# Reshaping a minibinder for an HD domain-containing protein

Our target was an HD domain-containing protein from Bacillota.

Target sequence: MTIPKQVQNDYKRWYHFLEQEVQFSLSDSEKHTKEHCARVLLFALLIADKMDLSQKEREALCAAAVFHDSRRQNDWLDVDHGQRAADYYRDYCQTNSLSFDNRVYLVMAFHDRDDVLGEAALTEQKSGILLYHIFKDADALDRFRLGPNGLDIRYLRTAEGKSLYCYAEQFERGDANA

Starting binder: MTLKEDYERIYKKMSPEAKEAYDKIKDNPEFEAYLFNALTAYDSGLYTDERLARYLKYFAKLYEERKNQ

Folding the sequences together gives this model.
Amino acid sequence: MTIPKQVQNDYKRWYHFLEQEVQFSLSDSEKHTKEHCARVLLFALLIADKMDLSQKEREALCAAAVFHDSRRQNDWLDVDHGQRAADYYRDYCQTNSLSFDNRVYLVMAFHDRDDVLGEAALTEQKSGILLYHIFKDADALDRFRLGPNGLDIRYLRTAEGKSLYCYAEQFERGDANA
Amino acid sequence: MTLKEDYERIYKKMSPEAKEAYDKIKDNPEFEAYLFNALTAYDSGLYTDERLARYLKYFAKLYEERKNQ
């Protein structure tokens, strides 16, 4: 699979942002957690490119990817880590040059929730449900790191997300053998 | 800077083992995204020389297996 020039440029810029600007509350797994967010960033950009999303929509997905796990307190079921990440993003935007986008806030706040809840929260936002589905697919594509049965393709919401299933599996196999 | 220029700079830093694996797969579009991920992680400091080499060797092996089918 080739990487379109737009995806290359967005990924490198937001990868640099993730490393330099996003502080992770869980210090012991910072490299692992940042690696996860970097893969989610790549998957979100690949899905967005297949759907020909606008620059603002792509930027929203990138921001969600780099912040979404930044306030985890453990690698288990961490209730409300999505809400904590959303609050961190909001605070970051208030004191830095990154523009606040309410869709990013809501996508992150509900990324660890049942789809019905996130869909309800985002129904009034322009492209909100679409961005939510894309983000949850991008996040789900990295579930192979949790084990060989980590992801059931039937739970992916978008055709474009489903098209990356085998690719995402090979990313994990390459990383596991590193 | 272009992606090509970035890859040339990174390549000069790679161990001989990583270079050998990279050279086997660098021109195959199937592996472009795997290379992009790994070289970005290496350039950022997330991948060590050894980890990069093992990652690239996995995909070089996968390429050789598919080429023989």
């Amino acid at each position: 699979m080739t990487i379109p020039k737009q995806v290359q440029n967005d990924y490198k810029r937001w990868y640099h942002f993730l490393e330099q600007e996003v502080q992770f509350s869980l210090s012991d797994s910072e490299k692992h957690t940042k690696e996860h967010c970097a893969r989610v960033l790549l998957f979100a950009l690949l899905i967005a490119d297949k759907m020909d999303l606008s620059q603002k929509e792509r930027e929203a997905l990138c921001a969600a990817a780099v912040f979404h796990d930044s306030r985890r307190q453990n690698d288990w079921l961490d209730v409300d880590h999505g809400q904590r990440a959303a609050d961190y993003y909001r605070d970051y935007c208030q004191t830095n040059s990154l523009s606040f986008d309410n869709r990013v806030y809501l996508v992150m706040a509900f990324h660890d929730r049942d789809d019905v809840l996130g869909e309800a929260a985002l129904t009034e936002q322009k492209s909100g449900i679409l961005l939510y589905h894309i983000f949850k697919d991008a996040d789900a594509l990295d579930r192979f790191r949790l084990g060989p049965n980590g992801l059931d393709i039937r739970y992916l919401r978008t055709a474009e997300g489903k098209s990356l299933y085998c690719y995402a599996e090979q990313f994990e196999r390459g990383d596991a053998n590193a | 800077m272009t992606l090509k220029e970035d890859y040339e700079r990174i390549y000069k830093k790679m161990s001989p083992e990583a270079k050998e694996a990279y050279d086997k797969i660098k021109d195959n579009p199937e592996f472009e995204a795997y290379l992009f991920n790994a070289l970005t992680a290496y350039d950022s400091g997330l991948y060590t020389d050894e980890r990069l080499a093992r990652y690239l060797k996995y995909f070089a092996k996968l390429y050789e297996e598919r080429k023989n089918q």

All structures and binding changes here were computed, not measured.

## 1. p.Arg51Tyr + p.Phe59Asn

This variant showed far weaker predicted binding than its parent, the starting design. On binder helix 4, Arg51 had formed salt bridges with target Glu35 and Asp175, while Phe59 had rested against target Gln170 and Gly174. The variant could not be placed reliably, so the lost charge and the lost ring both remained suspects.

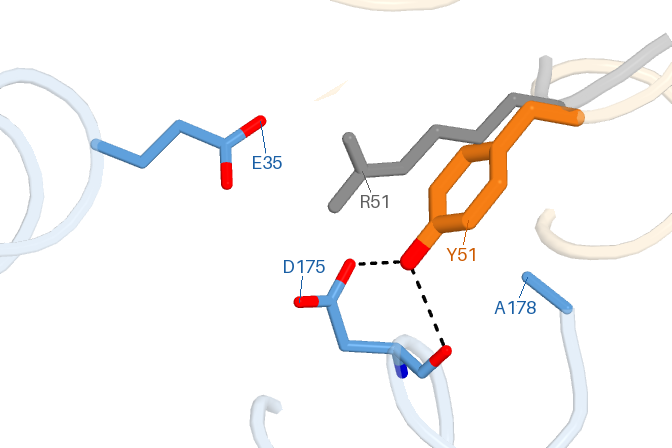
Here is p.Arg51Tyr, old side chain gray and new one orange, with target Glu35, Asp175 and Ala178 in blue. Throughout, dashed lines are the polar contacts of just the one model drawn; the text counts only contacts that most of the models share.

## 2. p.Arg54Trp

Next came p.Arg54Trp, whose modelled binding was far weaker than the parent's. Arg54, on binder helix 4, had hydrogen-bonded to the backbone of target Ala178. A bulky indole perhaps could not replace that flexible donor, though no dependable pose emerged to confirm it.

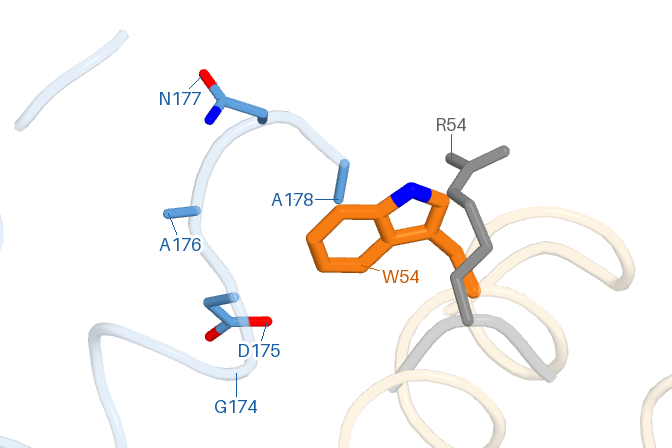
This is p.Arg54Trp beside target residues Gly174 through Ala178.

## 3. p.Tyr34Arg + p.Tyr55Ser

With this pair, predicted affinity worsened. Binder Tyr34, on helix 3, had lain against target Tyr167, Gln170 and Phe171, and binder Tyr55, on helix 4, against target Gly174, Asp175 and Ala178. Losing broad aromatic surfaces plausibly cost packing, but the new arrangement was uncertain.

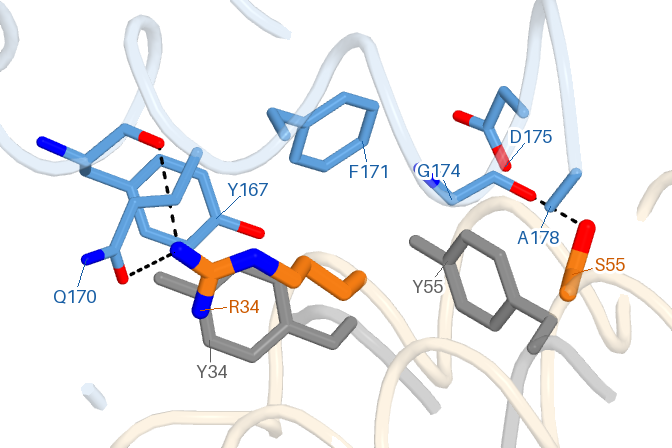
Here are p.Tyr34Arg + p.Tyr55Ser, with target residues including Tyr167, Phe171 and Asp175.

## 4. p.Ala33Ile + p.Asn37Leu

What these swaps did, basically, was boost predicted binding greatly. Both sat on binder helix 3. Ala33 had touched only target Ile3, whereas isoleucine also reached target Met1, Leu42 and Tyr167. Binder Leu37 kept asparagine's contact with target Phe171 and added Leu42. Larger nonpolar side chains apparently filled this hydrophobic patch better. This variant became the parent.

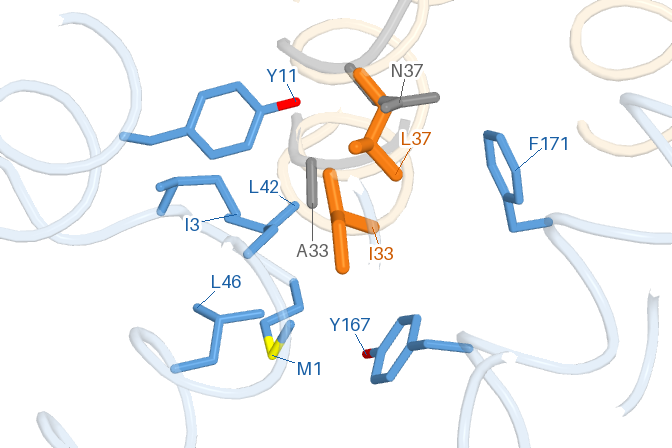
We see p.Ala33Ile + p.Asn37Leu among target Met1, Ile3, Leu42, Tyr167 and Phe171.

## 5. p.Thr40Lys + p.Tyr55Leu

This variant was expected to bind far more weakly than its new parent. Binder Thr40, on helix 3, had nestled against target Tyr11 and Tyr15, and binder Tyr55 against target Phe171, Gly174 and Asp175. Burying a charge or removing a ring could have hurt, but there was no trustworthy pose to consult.

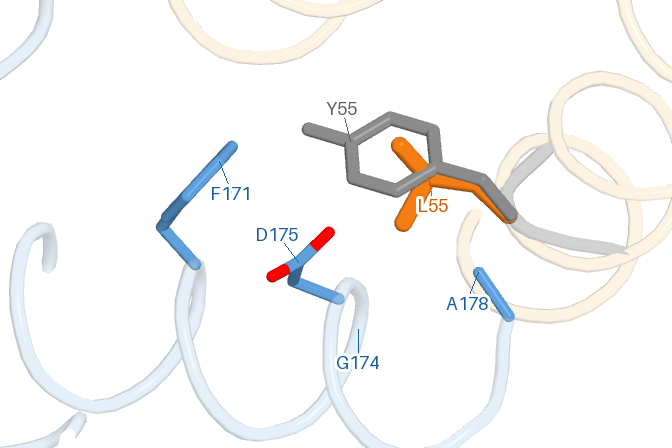
Here p.Tyr55Leu is laid onto the parent's pose, near target Phe171, Gly174 and Asp175.

## 6. p.Met1Gln + p.Tyr55Trp

This variant showed sharply reduced binding in the model. Binder residue 1 only grazed the target either way. Binder Trp55 kept target Phe171 and Asp175 but traded Gly174 for Ala178, and binder Ile33 lost its backbone hydrogen bond to target Met1. The larger ring may have fitted poorly, although it was never tested alone.

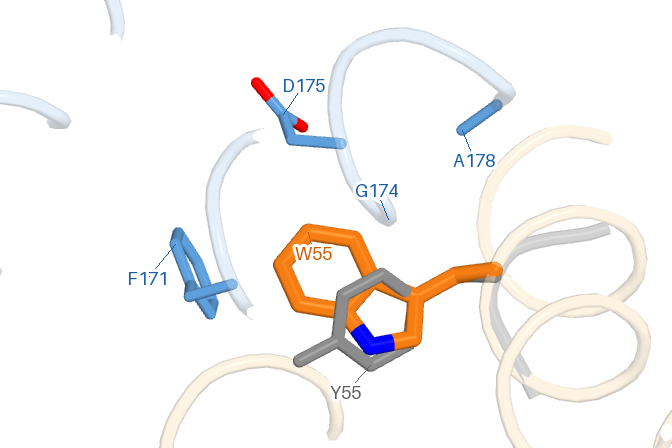
This is p.Tyr55Trp with target Phe171, Gly174, Asp175 and Ala178.

## 7. p.Ile33Ala

Here it was a reversal that was assessed, and its predicted binding was weaker than the parent's. Binder Ala33 still touched target Met1 and Ile3 but fell short of Leu42 and Tyr167. This single swap showed that isoleucine contributed in its own right, probably through its longer hydrophobic reach. Ile33 stayed.

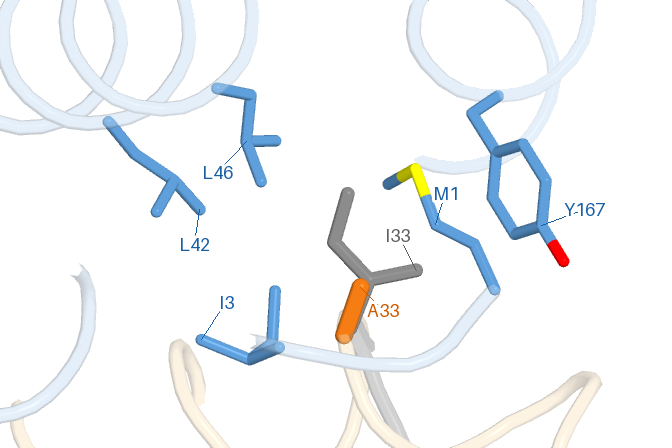
We see p.Ile33Ala with target Met1, Ile3, Leu42 and Tyr167.

## 8. p.Phe36Tyr + p.Thr40Tyr

For this pair, computed affinity was about the same. Both new tyrosines on binder helix 3 kept their predecessors' target partners: Ile3, Gln8, Tyr11 and Leu42 for position 36, and Tyr11 and Tyr15 for position 40. There seemed to be room for them, but neither hydroxyl gained a hydrogen bond to the target. The parent was retained.

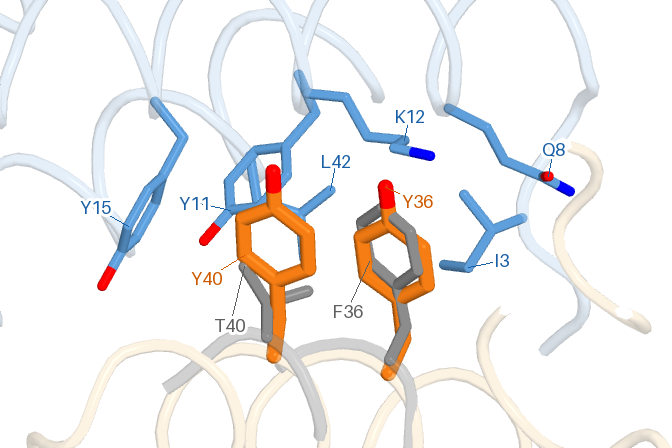
Here are p.Phe36Tyr + p.Thr40Tyr near target Ile3, Gln8, Tyr11, Tyr15 and Leu42.

## 9. p.Tyr55Phe

What p.Tyr55Phe did was strengthen predicted binding. The binder's ring met target Phe171, Gly174 and Asp175 just as before, so those contacts did not explain the gain. Perhaps the site suited a ring of this size without a hydroxyl to strip of water. Phe55 was carried forward.

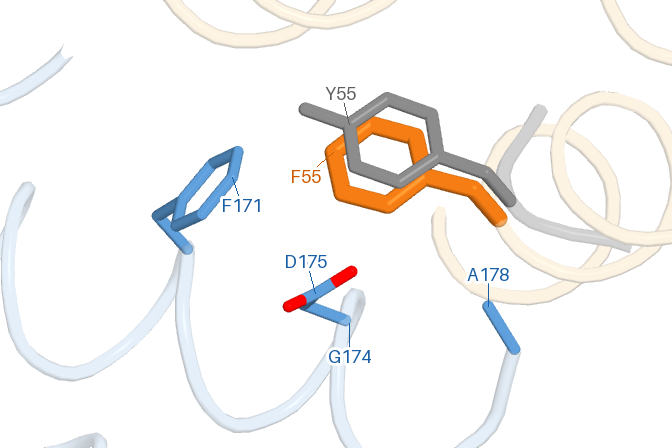
This is p.Tyr55Phe beside target Phe171, Gly174 and Asp175.

## 10. p.Thr40Ile + p.Ala41Phe

This variant was expected to bind more strongly than the parent. On binder helix 3, Ile40 kept threonine's contacts with target Tyr11 and Tyr15. Binder Ala41 had merely brushed target Tyr15, while phenylalanine lay against it and reached target Glu35, Ala38 and Arg39. Added nonpolar surface probably helped, though the swaps' shares could not be separated. Both entered the parent.

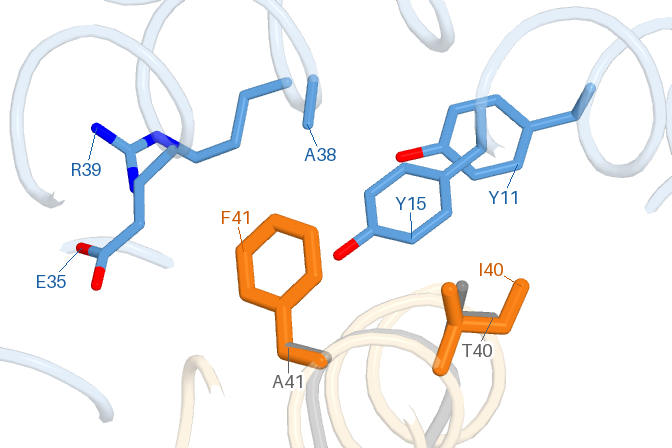
We see p.Thr40Ile + p.Ala41Phe with target Tyr11, Tyr15, Glu35, Ala38 and Arg39.

## 11. p.Phe55Lys + p.Tyr58Phe

This variant showed greatly reduced predicted binding. Binder Lys55 gained a salt bridge to target Asp175 and a hydrogen bond to the backbone of target Phe171. However, binder Tyr47 lost its hydrogen bond to that aspartate, and binder Phe58 lacked tyrosine's hydrogen bond to target Gln170 and contact with Asn177. The new charge pair apparently could not repay what was disturbed.

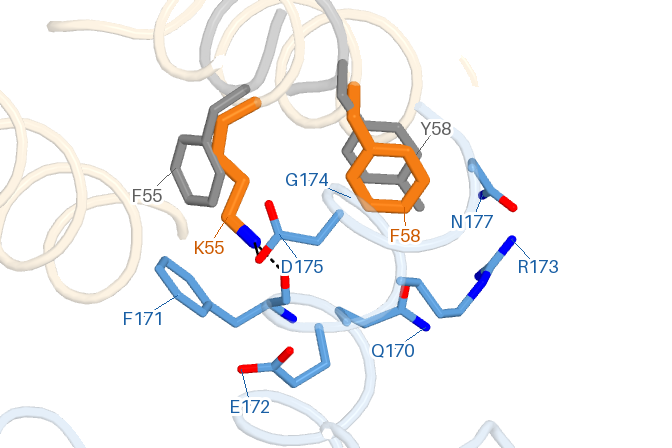
Here are p.Phe55Lys + p.Tyr58Phe along target Gln170 through Asp175, plus Asn177.

## 12. p.Leu3Asn + p.Phe41Leu

Next was this pair, whose computed binding fell far below the parent's. On binder helix 1, Asn3 replaced leucine's packing against target Gln8 with hydrogen bonds to Gln8 and Lys12. Binder Leu41 kept target Tyr15 but lost Glu35, Ala38 and Arg39. That smaller footprint was a plausible cause, though either swap could have contributed.

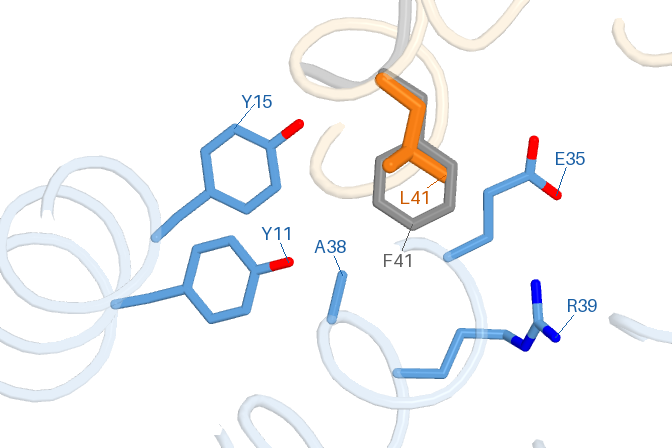
This is p.Phe41Leu with target Tyr15, Glu35, Ala38 and Arg39.

## 13. p.Phe41Tyr + p.Phe59Lys

With these swaps, predicted affinity dropped steeply. Binder Tyr41 hydrogen-bonded to target Arg39 and the Glu35 backbone but left Tyr15 and Ala38. Binder Lys59 exchanged packing against target Gln170 and Gly174 for a hydrogen bond to the Gln170 backbone. Again, new polar contacts seemed a poor trade for packing.

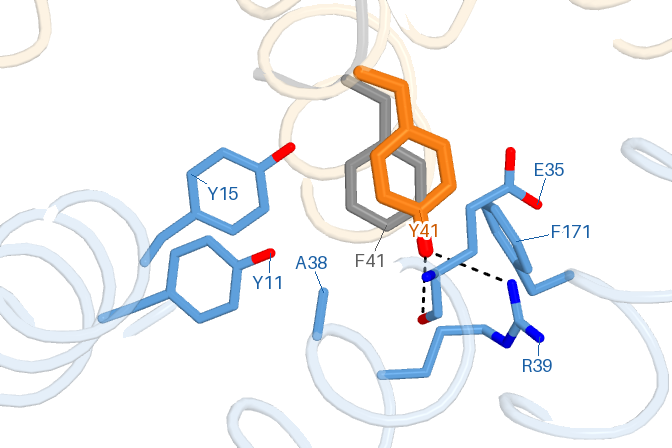
We see p.Phe41Tyr among target Tyr15, Glu35, Ala38, Arg39 and Phe171.

## 14. p.Ser44Leu + p.Arg66Gln

What this pair did was reduce modelled binding. Leu44, on binder helix 3, still touched target Tyr15 but could not make serine's hydrogen bond to it, and binder Phe41 lost contact with that ring. Binder Arg66 had only skimmed target Gln170, and glutamine made no lasting contact, so the disturbance around Tyr15 seemed the likelier cause.

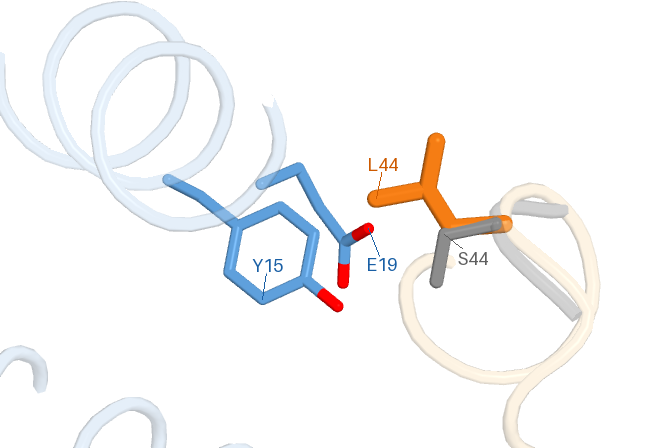
Here is p.Ser44Leu beside target Tyr15 and Glu19.

## 15. p.Tyr47Thr + p.Phe59Leu

This variant was expected to bind far more weakly than the parent. Tyr47, in a binder loop, had hydrogen-bonded to target Asp175, and binder Phe59 had covered target Gln170 and Gly174. Neither replacement held steady contact. The binder also shifted, and its Pro29 and Glu30 lost their backbone contacts with target Met1, suggesting that one or both rings had helped position it.

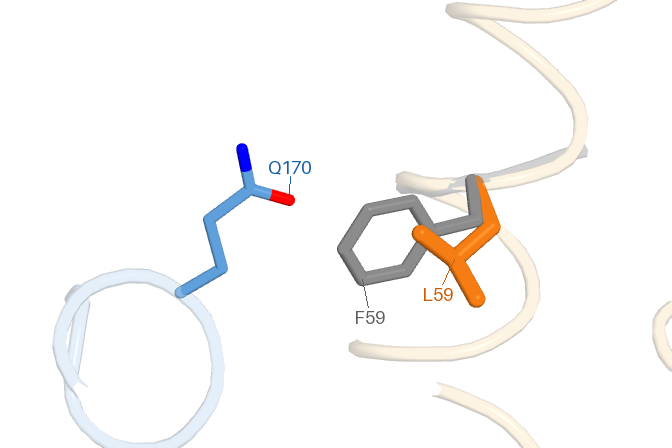
This is p.Phe59Leu near target Gln170, with the old binder laid onto the new pose.

## 16. p.Tyr47Asn + p.Tyr58Gln

This variant showed much weaker predicted binding. Binder Tyr47 and Tyr58 had hydrogen-bonded to target Asp175 and Gln170, respectively. Amides can form such bonds too, but may have lacked the necessary reach and flat surface. Without a reliable pose, that remained conjecture.

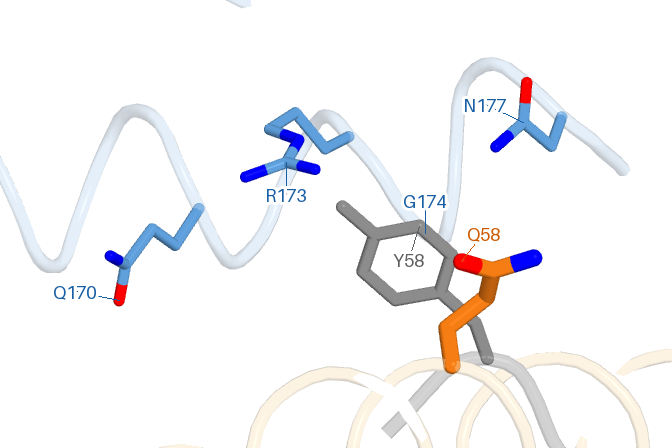
We see p.Tyr58Gln with target Gln170, Arg173, Gly174 and Asn177.

## 17. p.Phe31Ala

Here p.Phe31Ala was assessed, and its predicted binding was on par with the parent's. Phe31, on binder helix 3, had scarcely reached target Met1, and alanine made no persistent contact, so there was probably little to lose. The parent was kept.

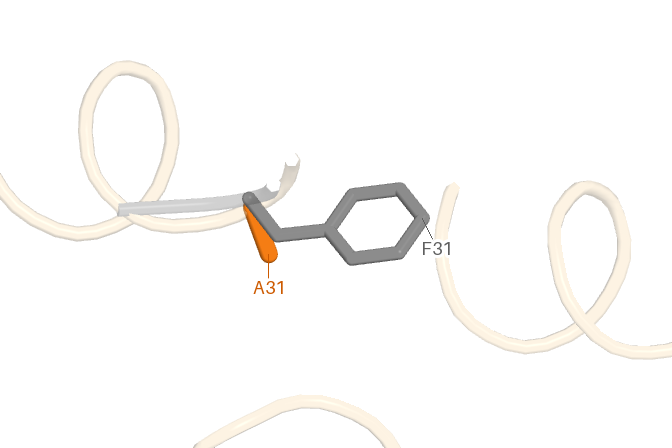
This is p.Phe31Ala, with no target residue near enough to draw.

## What the predictions favored

The best design was variant 10, carrying p.Ala33Ile + p.Asn37Leu + p.Thr40Ile + p.Ala41Phe + p.Tyr55Phe. Its interface was confidently modelled, and its predicted binding was far stronger than the starting design's.

Final binder: MTLKEDYERIYKKMSPEAKEAYDKIKDNPEFEIYLFLALIFYDSGLYTDERLARFLKYFAKLYEERKNQ

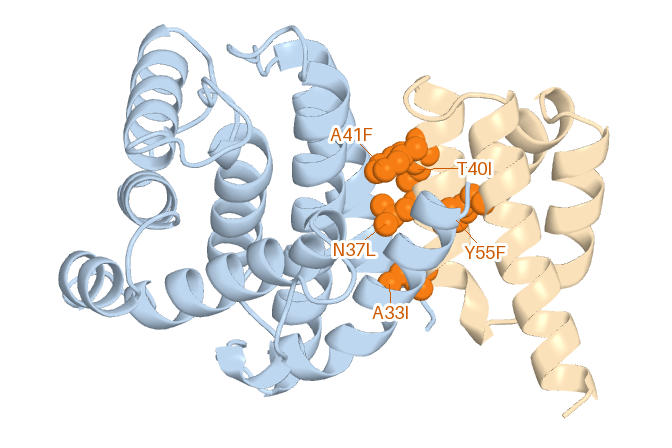
Here is the whole final complex, target pale blue and binder pale orange, with side chains that differ from the start as orange spheres.

So what did this target want? On binder helix 3, the predictions favored a hydrophobic face: Ile33 and Leu37 toward target Leu42, an aromatic ring at 36, and Ile40 with Phe41 around target Tyr15. Of these, only Ile33 was tested alone. On binder helix 4, they favored phenylalanine at 55, against target Phe171 and Gly174.

They also favored keeping the binder's Arg54 and, on the evidence of paired swaps, its rings at 34 and 59, its salt-bridging Arg51, and the hydrogen-bonding hydroxyls of Ser44, Tyr47 and Tyr58.

The predictions argued against shrinking binder residue 33 or putting tryptophan at 54. Less directly, they argued against leucine or tyrosine at 41, and against tryptophan or nonaromatic residues at 55. Variants that gained hydrogen bonds or a salt bridge while giving up aromatic packing were repeatedly predicted to bind more weakly.